Q: What surface does this antibody Fv cover on the bacterial copper-sensing repressor CsoR?

A: A helical face mixing hydrophobic, polar and charged side chains. Every structure here, and every gain, loss or tie, is calculated rather than measured.

Q: The target is: MHDDKQIKILLKTARGQIDGMLKMIDENRDCIDVSTQLMATQSILKKINLLILSNHLNHCIRETFENENDFQKQNKIDEIIGILNKLLK

The starting baseline is: VH: QVQLQQSGTELKKPGASVKISCKATGYTFTFAFMEWIKQRPGHGLEWIGEIYVGNGDTNYNENFKGKATFTANTSSNTVYMQLSSLTSEDSAVYYCARNFNGDGFDYWGQGTLVTVSA VL: DIVMTQSQKFMSTSVGDRVSVTCKASQNVFILLAWYQEKPGQSPKTLIYSTSDRESGVPDRFTGSASGTDFTLTITNVQSEDLAEYFCQQGFLTPLTFGGGTKLEIK

This is the structural model for those sequences.
């Protein structure tokens, strides 16, 4: 399975869950129920971002080590680390 | 409370097909993935694939493409897995399991034993 | 495919002991690691998700931890009902993959 297929499935899942939460709000569902679903959707979005960044890191490692000087390699690595640190907060 | 109720034991001959059902209750059926898992004695657990019930998107383990097919009926809150061209290698217990937050499986069905013998 | 390795197939322990079941991922799976318990004659039950989060109803004597790609399920004050096979599973990349299992026997 290619990571793009998994990412697209998860994005569509998150979109459908957001639409479902809008419907729950229209139906005056309990706010705890909506909040519980929102937390599950947040988990899916975090996984999507981890998949995207993991793919980006693998791509950058291959191209950077083949074609880049040490300064460019470190800049790319620092960018990825910065993004991962934001996700973990 | 979440419950996953699977259909009963199947005895089949080689070359036949079988369709296993997994009926879900206690949650919003269209919000979650349903995962399918194969267990043979001594072989551990093997992920067959998943279906996102909300739109019918499927993702199959390459080892099961052409073997397993997932469908869902949202009117009956039921997911199905069909196994085609059965061989003795398909003899196993098959589980459905819910994946609510994309993180792991939180509820498991009771399992369906499929036995393939001449 | 991500290979999940549980190097110990069998472990034997006594009631009241502390035991650790280990699982190694062949690559980074971040925190997306679950632990399942399968008792004889029963379907699997989810113990831990996200490396260390206990599923509802799971006793706090079950804990999960990680160091890099090395994951550990620790059972303290082992009880007779903990007789089971324990599986790890990575949830990061499809195909989702399981460890080979560790059977825990209680003396």
């Amino acid at each position: 399975m290619h990571d793009d297929k998994q990412i697209k499935i998860l994005l569509k899942t998150a979109r459908g869950q957001i639409d479902g939460m809008l419907k729950m709000i229209d139906e005056n569902r309990d706010c705890i129920d909506v909040s519980t679903q929102l937390m599950a959707t947040q988990s899916i979005l975090k996984k999507i971002n981890l998949l995207i960044l993991s793919n980006h890191l693998n791509h950058c490692i291959r191209e950077t080590f083949e074609n880049e000087n040490d300064f460019q390699k470190q800049n790319k690595i620092d960018e990825i680390i910065g993004i991962l640190n934001k996700l973990l907060k | 409370q979440v419950q996953l109720q699977q259909s009963g034991t199947e005895l089949k001959k080689p070359g036949a097909s079988v369709k296993i059902s997994c009926k879900a209750t206690g949650y919003t059926f269209t919000f979650a993935f349903m995962e399918w898992i194969k267990q043979r004695p001594g072989h551990g657990l093997e992920w067959i694939g998943e279906i996102y019930v909300g739109n019918g998107d499927t993702n199959y383990n390459e080892n099961f493409k052409g073997k397993a097919t997932f469908t869902a009926n949202t009117s009956s809150n039921t997911v199905y897995m069909q196994l085609s061209s059965l061989t003795s290698e398909d003899s196993a217990v098959y589980y459905c399991a819910r994946n609510f937050n994309g993180d792991g499986f939180d509820y498991w069905g009771q399992g369906t034993l499929v036995t393939v013998s001449a | 495919d991500i290979v999940m390795t549980q190097s110990q197939k069998f472990m034997s322990t006594s009631v009241g002991d502390r035991v650790s079941v280990t699982c190694k991922a062949s690559q980074n799976v971040f925190i997306l690691l679950a632990w399942y318990q399968e008792k004889p004659g029963q379907s699997p039950k989810t113990l831990i998700y996200s490396t260390s989060d206990r599923e509802s109803g799971v006793p706090d004597r079950f804990t999960g931890s990680a160091s890099g790609t090395d994951f550990t399920l620790t059972i303290t004050n082992v009880q007779s009902e903990d007789l089971a096979e324990y599986f790890c599973q990575q949830g990061f990349l499809t195909p989702l993959t399981f460890g080979g299992g560790t059977k825990l026997e209680i003396k």

How are residues identified?

A: Numbering is sequential along each chain. Binder residues are called heavy-chain or light-chain, and the partners they touch are the target's. Each mutant is built on and compared with the baseline, the best design so far.

Q: Does heavy-chain Asp57→Tyr/Phe100→Met/Asn101→Ser with light-chain Thr94→Ser make a better binder? The old residues contact Ile9 and Lys12, Gln37 and Ala40, Ala40 and Ser43, and Gln6, respectively.

A: No, a worse one is predicted. Backbone hydrogen bonds form with Gln17 and Ile44, but the Lys12 salt bridge, Gln37 packing and a Gln6 hydrogen bond disappear, probably outweighing them.

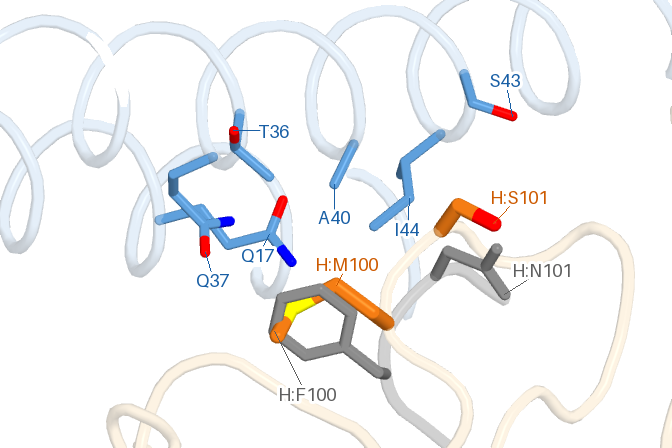
Heavy-chain Phe100→Met/Asn101→Ser near Gln17, Gln37 and Ala40, with old side chains gray, new ones orange and target residues blue. Dashes in these pictures mark polar contacts in a single prediction; the text follows the consensus of the predictions, so the two can differ.

Q: Heavy-chain Phe31 lies against Gly20, Met24 and Gln37, heavy-chain Gly102 hydrogen-bonds to Lys47, and light-chain Phe92 covers Leu50 and Leu51. If I introduce heavy-chain Phe31→Tyr/Gly102→Tyr with light-chain Phe92→Asn, does binding go down?

A: Yes, predicted binding drops sharply, and no reliable placement emerges. Tyrosine may not fit in glycine's space, and polar asparagine is a poor partner for leucines.

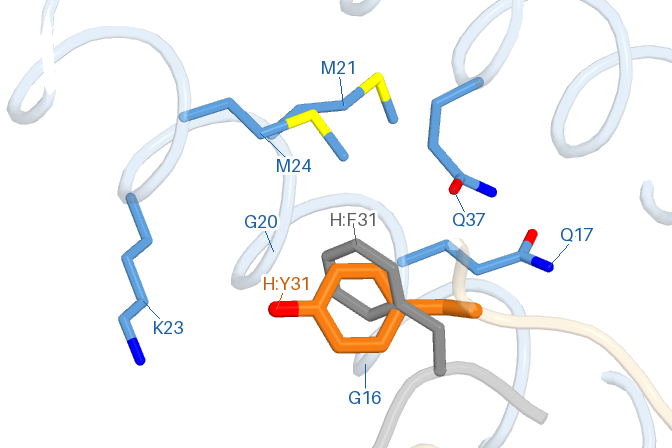
Heavy-chain Phe31→Tyr near Gln17, Gly20 and Met24.

Q: Should I prioritize heavy-chain Tyr52→Arg/Asp57→Ala/Asn59→Gly with light-chain Phe30→Trp? These currently touch Thr13, Ile9 and Lys12, Ile9, and Leu50, respectively.

A: No, deprioritize it; expected binding falls steeply, leaving the binder's position uncertain. Removing an acid and adding a positive charge near Lys12 could be responsible.

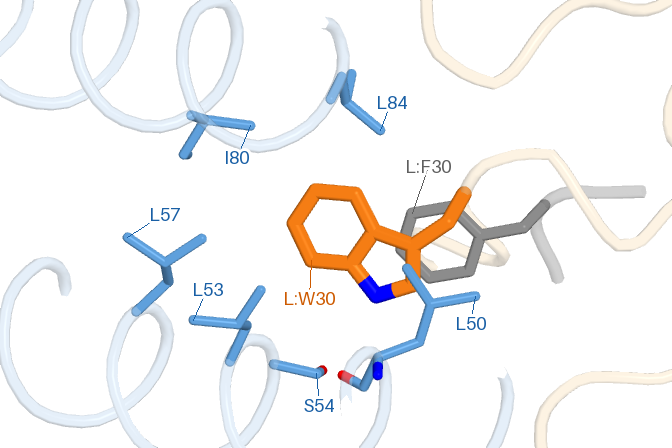
Light-chain Phe30→Trp near Leu50 and Leu53.

Q: Can you tell me whether heavy-chain Phe33→Leu/Gly54→Lys with light-chain Leu32→Tyr/Thr94→Leu damages the interface? Heavy-chain Phe33 covers Ile9, Leu10 and Thr13, while Gly54 lacks a partner; light-chain Leu32 touches Lys47, and Thr94 hydrogen-bonds to Gln6.

A: No, predicted binding benefits, and this becomes the baseline. Heavy-chain Lys54 pairs with Asp19, and light-chain Tyr32 also reaches Leu50. Heavy-chain Leu33 keeps only Ile9, but Tyr52 spreads onto Ile9 and Lys12. These additions plausibly outweigh a lost Gln6 hydrogen bond.

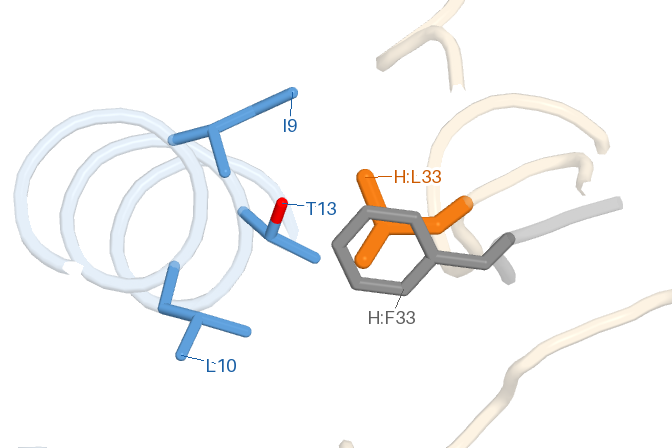
Heavy-chain Phe33→Leu beside Ile9, Leu10 and Thr13.

Q: Does heavy-chain Phe31→Leu with light-chain Phe30→Ile/Leu93→Tyr improve the binder? The first spans Gln17, Gly20, Met24 and Gln37, the second touches Leu50, and the third grazes Asp3, Gln6 and Leu51.

A: Yes, the prediction improves, so all three changes join the baseline. Heavy-chain Leu31 retains only Gln17, and light-chain Ile30 shifts to Ile81 and Asn85. Light-chain Tyr93 rests on Asp3 and Leu51 and hydrogen-bonds to Ser54, so its ring and hydroxyl may supply the gain.

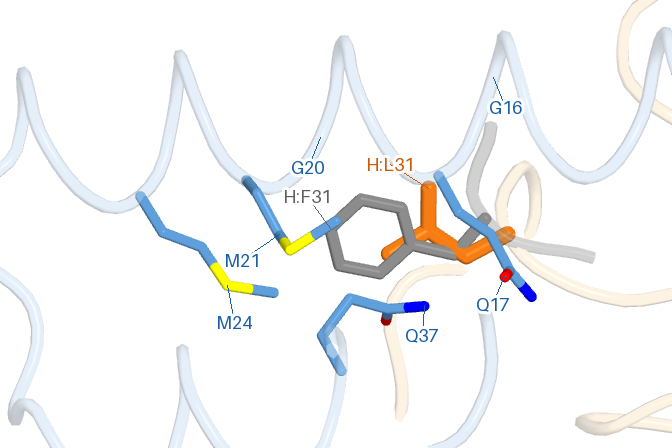
Heavy-chain Phe31→Leu near Gln17, Met24 and Gln37.

Q: So if I introduce heavy-chain Asn101→Thr with light-chain Gln27→Glu/Tyr32→Met, does binding go down? The asparagine meets Ala40 and Ser43, the glutamine brushes Gln74 and Asp78, and the tyrosine covers Lys47 and Leu50.

A: Yes, modelled binding drops. Heavy-chain Thr101 keeps its partners, light-chain Glu27 finds none, and light-chain Met32 loses Leu50. Heavy-chain packing on Ile9 also thins. A flexible methionine may replace the broad ring poorly.

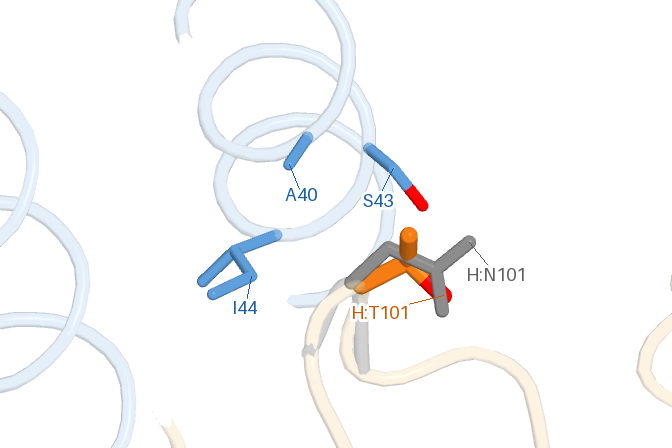
Heavy-chain Asn101→Thr beside Ala40, Ser43 and Ile44.

Q: Should I prioritize restoring starting residues through heavy-chain Leu31→Phe with light-chain Tyr32→Leu/Tyr93→Leu/Leu94→Thr? The leucines touch Gln17 and Gln6, and the tyrosines span Lys47, Leu50, Leu51 and Ser54.

A: No, computed binding falls. Heavy-chain Phe31 regains its wide footprint and light-chain Thr94 its Gln6 hydrogen bonds, yet these apparently cannot replace the tyrosines' packing and bond to Ser54.

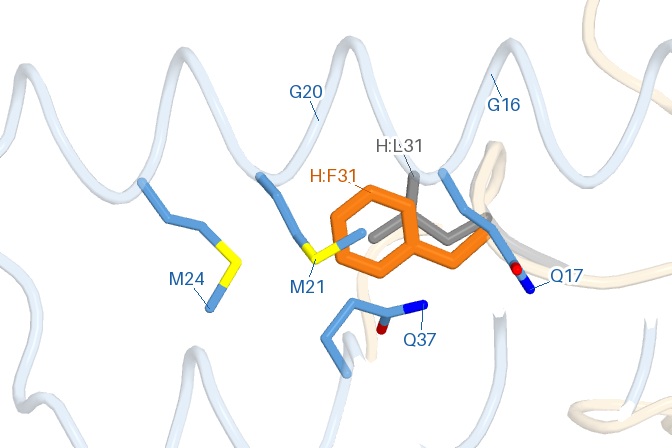
Heavy-chain Leu31→Phe near Gly20, Met24 and Gln37.

Q: Does heavy-chain Asn101→Thr with light-chain Gly91→Leu/Leu96→Phe damage the interface? The asparagine contacts Ala40 and Ser43, the glycine hydrogen-bonds to Lys47, and the leucine has no lasting partner.

A: No, predicted binding holds, and the baseline stays. Light-chain Phe96 reaches Gln6 without evident benefit. The backbone hydrogen bonds to Ser43 and Lys47 survive, which may explain the tolerance.

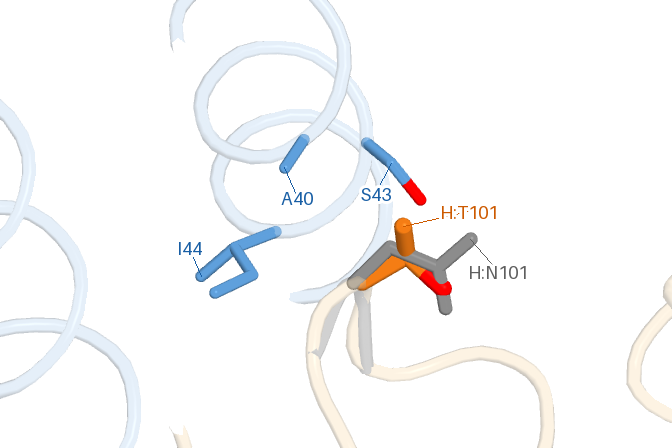
Heavy-chain Asn101→Thr near Ala40 and Ser43.

Q: Does heavy-chain Tyr52→Phe/Asp57→Glu with light-chain Ile30→Val/Ile31→Ala make a better binder? The heavy-chain pair covers Ile9, Lys12 and Thr13; the light-chain pair touches Ile81 and Asn85 and skims Lys46.

A: No, it's predicted to be no different. Heavy-chain Glu57 preserves the Lys12 salt bridge, Phe52 slides toward Gly16 and Gln17, and light-chain Val30 adds Leu50. The Asp19 salt bridge disappears, so gains and losses seemingly cancel.

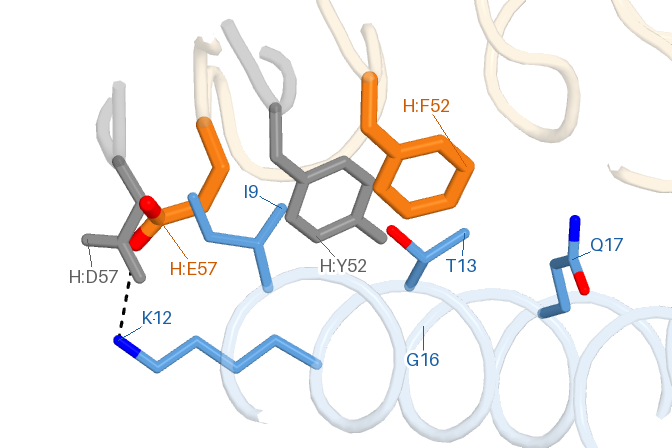
Heavy-chain Tyr52→Phe/Asp57→Glu near Ile9, Lys12 and Thr13.

Q: If I introduce heavy-chain Leu33→Ser/Glu50→Tyr/Lys54→Gln/Asn101→Phe, does binding go down? The first two sit at Ile9, the glutamate only loosely; the lysine pairs with Asp19, and the asparagine meets Ala40 and Ser43.

A: Yes, expected binding drops. Heavy-chain Tyr50 reaches Ile9 and Phe101 adds Met39, but Ser33 loses contact, neutral Gln54 cannot form a salt bridge, and Tyr52 leaves Ile9 and Lys12. That helix is probably held less well.

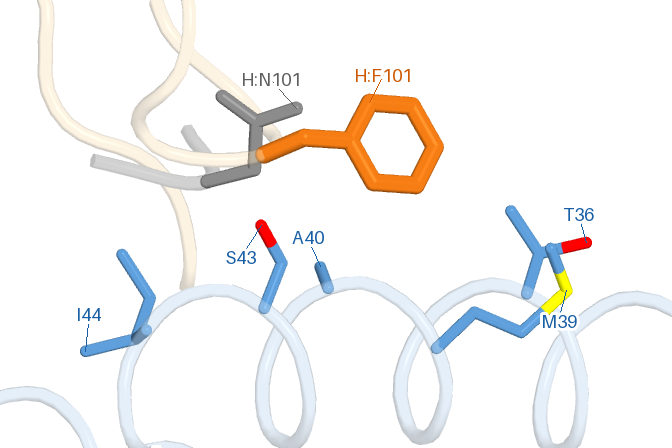
Heavy-chain Asn101→Phe near Met39, Ala40 and Ser43.

Q: Should I prioritize heavy-chain Leu33→Ser/Thr58→Ser with light-chain Ile31→Arg? The leucine rests on Ile9, which the threonine grazes, and the isoleucine skims Lys46 and Asn85.

A: No, predicted binding falls. Heavy-chain Ser58 gains a backbone hydrogen bond with Lys5, while light-chain Arg31 hardly engages. Heavy-chain Ser33 and Tyr52 again miss Ile9, suggesting serine is too small to support this patch.

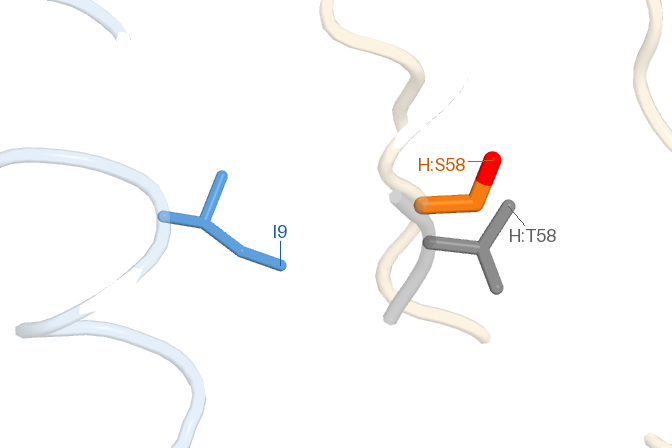
Heavy-chain Thr58→Ser beside Ile9.

Q: Can you tell me whether heavy-chain Leu33→Tyr with light-chain Ile31→Leu/Leu94→Phe damages the interface? The leucines contact Ile9 and Gln6, respectively, and the isoleucine is peripheral.

A: Yes, modelled binding suffers badly. Light-chain Phe94 keeps Gln6 and heavy-chain Tyr33 hydrogen-bonds to Thr13, but heavy-chain Tyr52 loses Ile9 and Lys12, and the Asp19 salt bridge breaks. The larger residues may displace that loop.

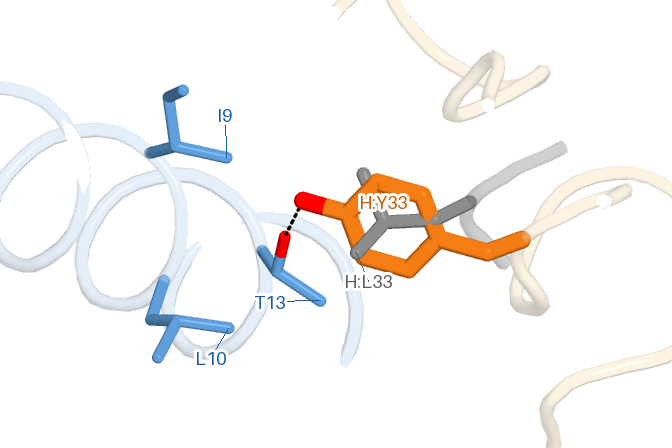
Heavy-chain Leu33→Tyr near Ile9, Leu10 and Thr13.

Q: Does heavy-chain Asn55→Ser/Phe100→Leu/Asn101→Thr/Asp103→Glu make a better binder? In order, these brush Lys12, contact Gln17, Gln37 and Ala40, meet Ala40 and Ser43, and graze Ser43.

A: Yes, by prediction it does, and it becomes the baseline. Heavy-chain Glu103 hydrogen-bonds to Ser43 and sits against it, perhaps thanks to its longer reach. Heavy-chain Leu100 gives up Gln37, which Leu31 picks up, while Ser55 and Thr101 change little. No single change can claim the credit.

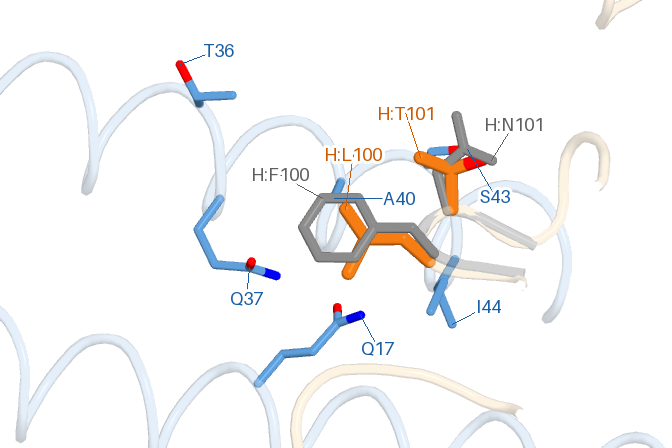
Heavy-chain Phe100→Leu/Asn101→Thr near Gln37, Ala40 and Ser43.

Q: So if I introduce heavy-chain Tyr52→Leu/Asp57→Ser with light-chain Gly91→Ser, does binding go down? The tyrosine covers Ile9, Lys12 and Thr13, the aspartate pairs with Lys12, and the glycine hydrogen-bonds to Lys47.

A: Yes, computed binding drops. Heavy-chain Leu52 and light-chain Ser91 keep their partners, but heavy-chain Ser57 offers Lys12 only a neutral hydrogen bond. The missing charge is a likely cause.

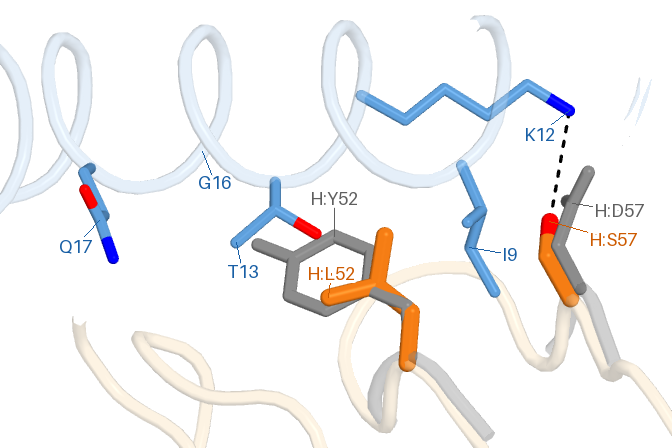
Heavy-chain Tyr52→Leu/Asp57→Ser beside Ile9, Lys12 and Thr13.

Q: Should I prioritize heavy-chain Thr58→Ser/Gly102→Ile with light-chain Phe92→Ala/Leu94→Ile? In order, these graze Ile9, hydrogen-bond to Lys47, cover Leu50, Leu51 and Ser54, and touch Gln6.

A: No, deprioritize it; predicted binding plunges. Heavy-chain Ile102 presses on Ser43, Ile44 and Lys47 but loses the backbone hydrogen bond, and light-chain Ala92 hardly reaches the target. Crowding at one site and a gap at the other could both contribute.

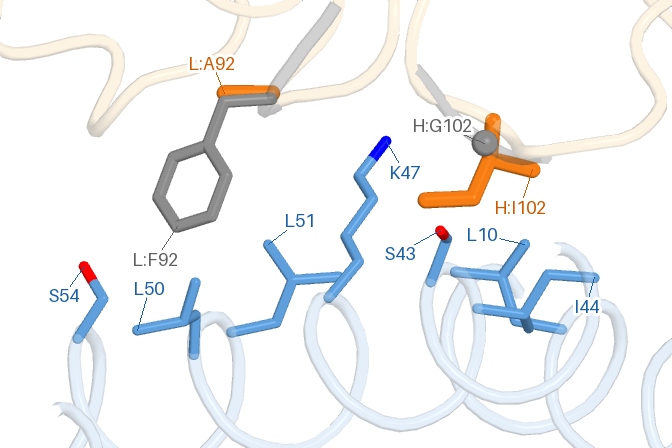
Light-chain Phe92→Ala and heavy-chain Gly102→Ile near Ile44, Lys47, Leu50 and Leu51.

Q: Does heavy-chain Leu31→Arg/Tyr52→Lys with light-chain Tyr32→Val/Tyr93→Ile damage the interface? The leucine touches Gln17 and Gln37; the tyrosines cover Ile9, Lys12 and Thr13, Lys47 and Leu50, and Leu51 and Ser54.

A: Yes, expected binding suffers severely, with no trustworthy model of the complex. Stripping out these rings while adding positive charge near Lys12 is a plausible explanation.

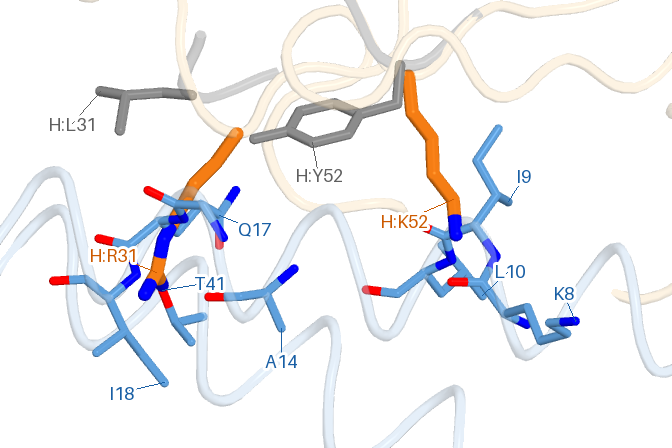
Heavy-chain Leu31→Arg/Tyr52→Lys, overlaid on the baseline's pose, near Ile9 and Gln17.

Q: Does heavy-chain Leu31→Pro/Gly102→Leu with light-chain Tyr32→Leu/Leu94→Gln improve the binder? These contact Gln17 and Gln37, Lys47, Lys47 and Leu50, and Gln6, respectively.

A: No, it's predicted to be far worse. Heavy-chain Pro31 keeps Gln17, but Leu102 trades its Lys47 hydrogen bond for packing, light-chain Leu32 misses Leu50, and Ile9 contacts thin. Bulk replacing glycine may again push the binder out of position.

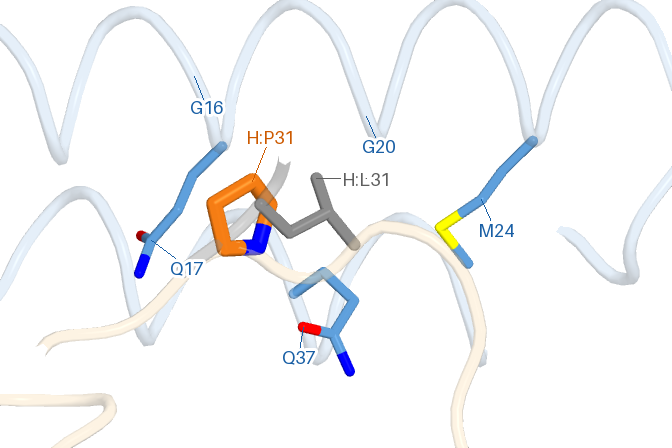
Heavy-chain Leu31→Pro near Gly16 and Gln17.

Q: Which design is best overall?

A: The baseline completed by heavy-chain Asn55→Ser/Phe100→Leu/Asn101→Thr/Asp103→Glu. It also carries heavy-chain Phe31→Leu/Phe33→Leu/Gly54→Lys and light-chain Phe30→Ile/Leu32→Tyr/Leu93→Tyr/Thr94→Leu. Its predicted binding far exceeds the start's, with moderate confidence in the interface.

Its sequence is: VH: QVQLQQSGTELKKPGASVKISCKATGYTFTLALMEWIKQRPGHGLEWIGEIYVKSGDTNYNENFKGKATFTANTSSNTVYMQLSSLTSEDSAVYYCARNLTGEGFDYWGQGTLVTVSA VL: DIVMTQSQKFMSTSVGDRVSVTCKASQNVIIYLAWYQEKPGQSPKTLIYSTSDRESGVPDRFTGSASGTDFTLTITNVQSEDLAEYFCQQGFYLPLTFGGGTKLEIK

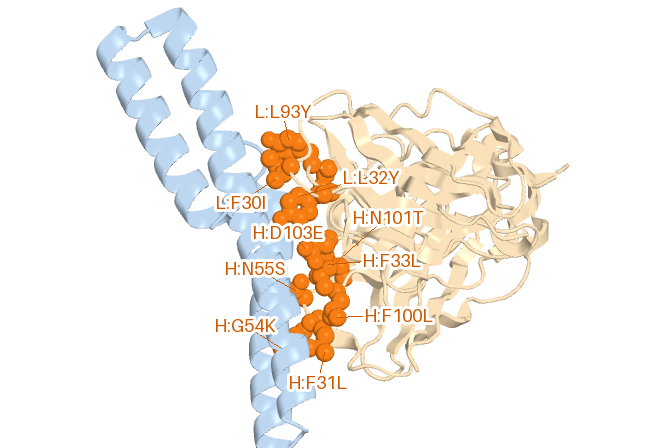
The final complex, target pale blue and binder pale orange, with side chains differing from the start as orange spheres.

Q: What does this target want from a binder?

A: Changes came in groups, so preferences at individual positions are inferences. Around target Ile9, Lys12 and Asp19, the predictions favor heavy-chain leucine at 33, an aromatic at 52, an acid at 57 and, less firmly, lysine at 54. At Gln17, Ala40 and Ser43, they favor heavy-chain leucines at 31 and 100 and glutamate at 103, with glycine at 102 preserving the Lys47 backbone hydrogen bond. Along Lys47, Leu50, Leu51 and Ser54, they favor light-chain rings: Tyr32, Phe92 and Tyr93.

They argue against enlarging heavy-chain Gly102, placing serine or tyrosine at heavy-chain 33, neutralizing heavy-chain 57, making heavy-chain 52 positive, or removing those light-chain rings.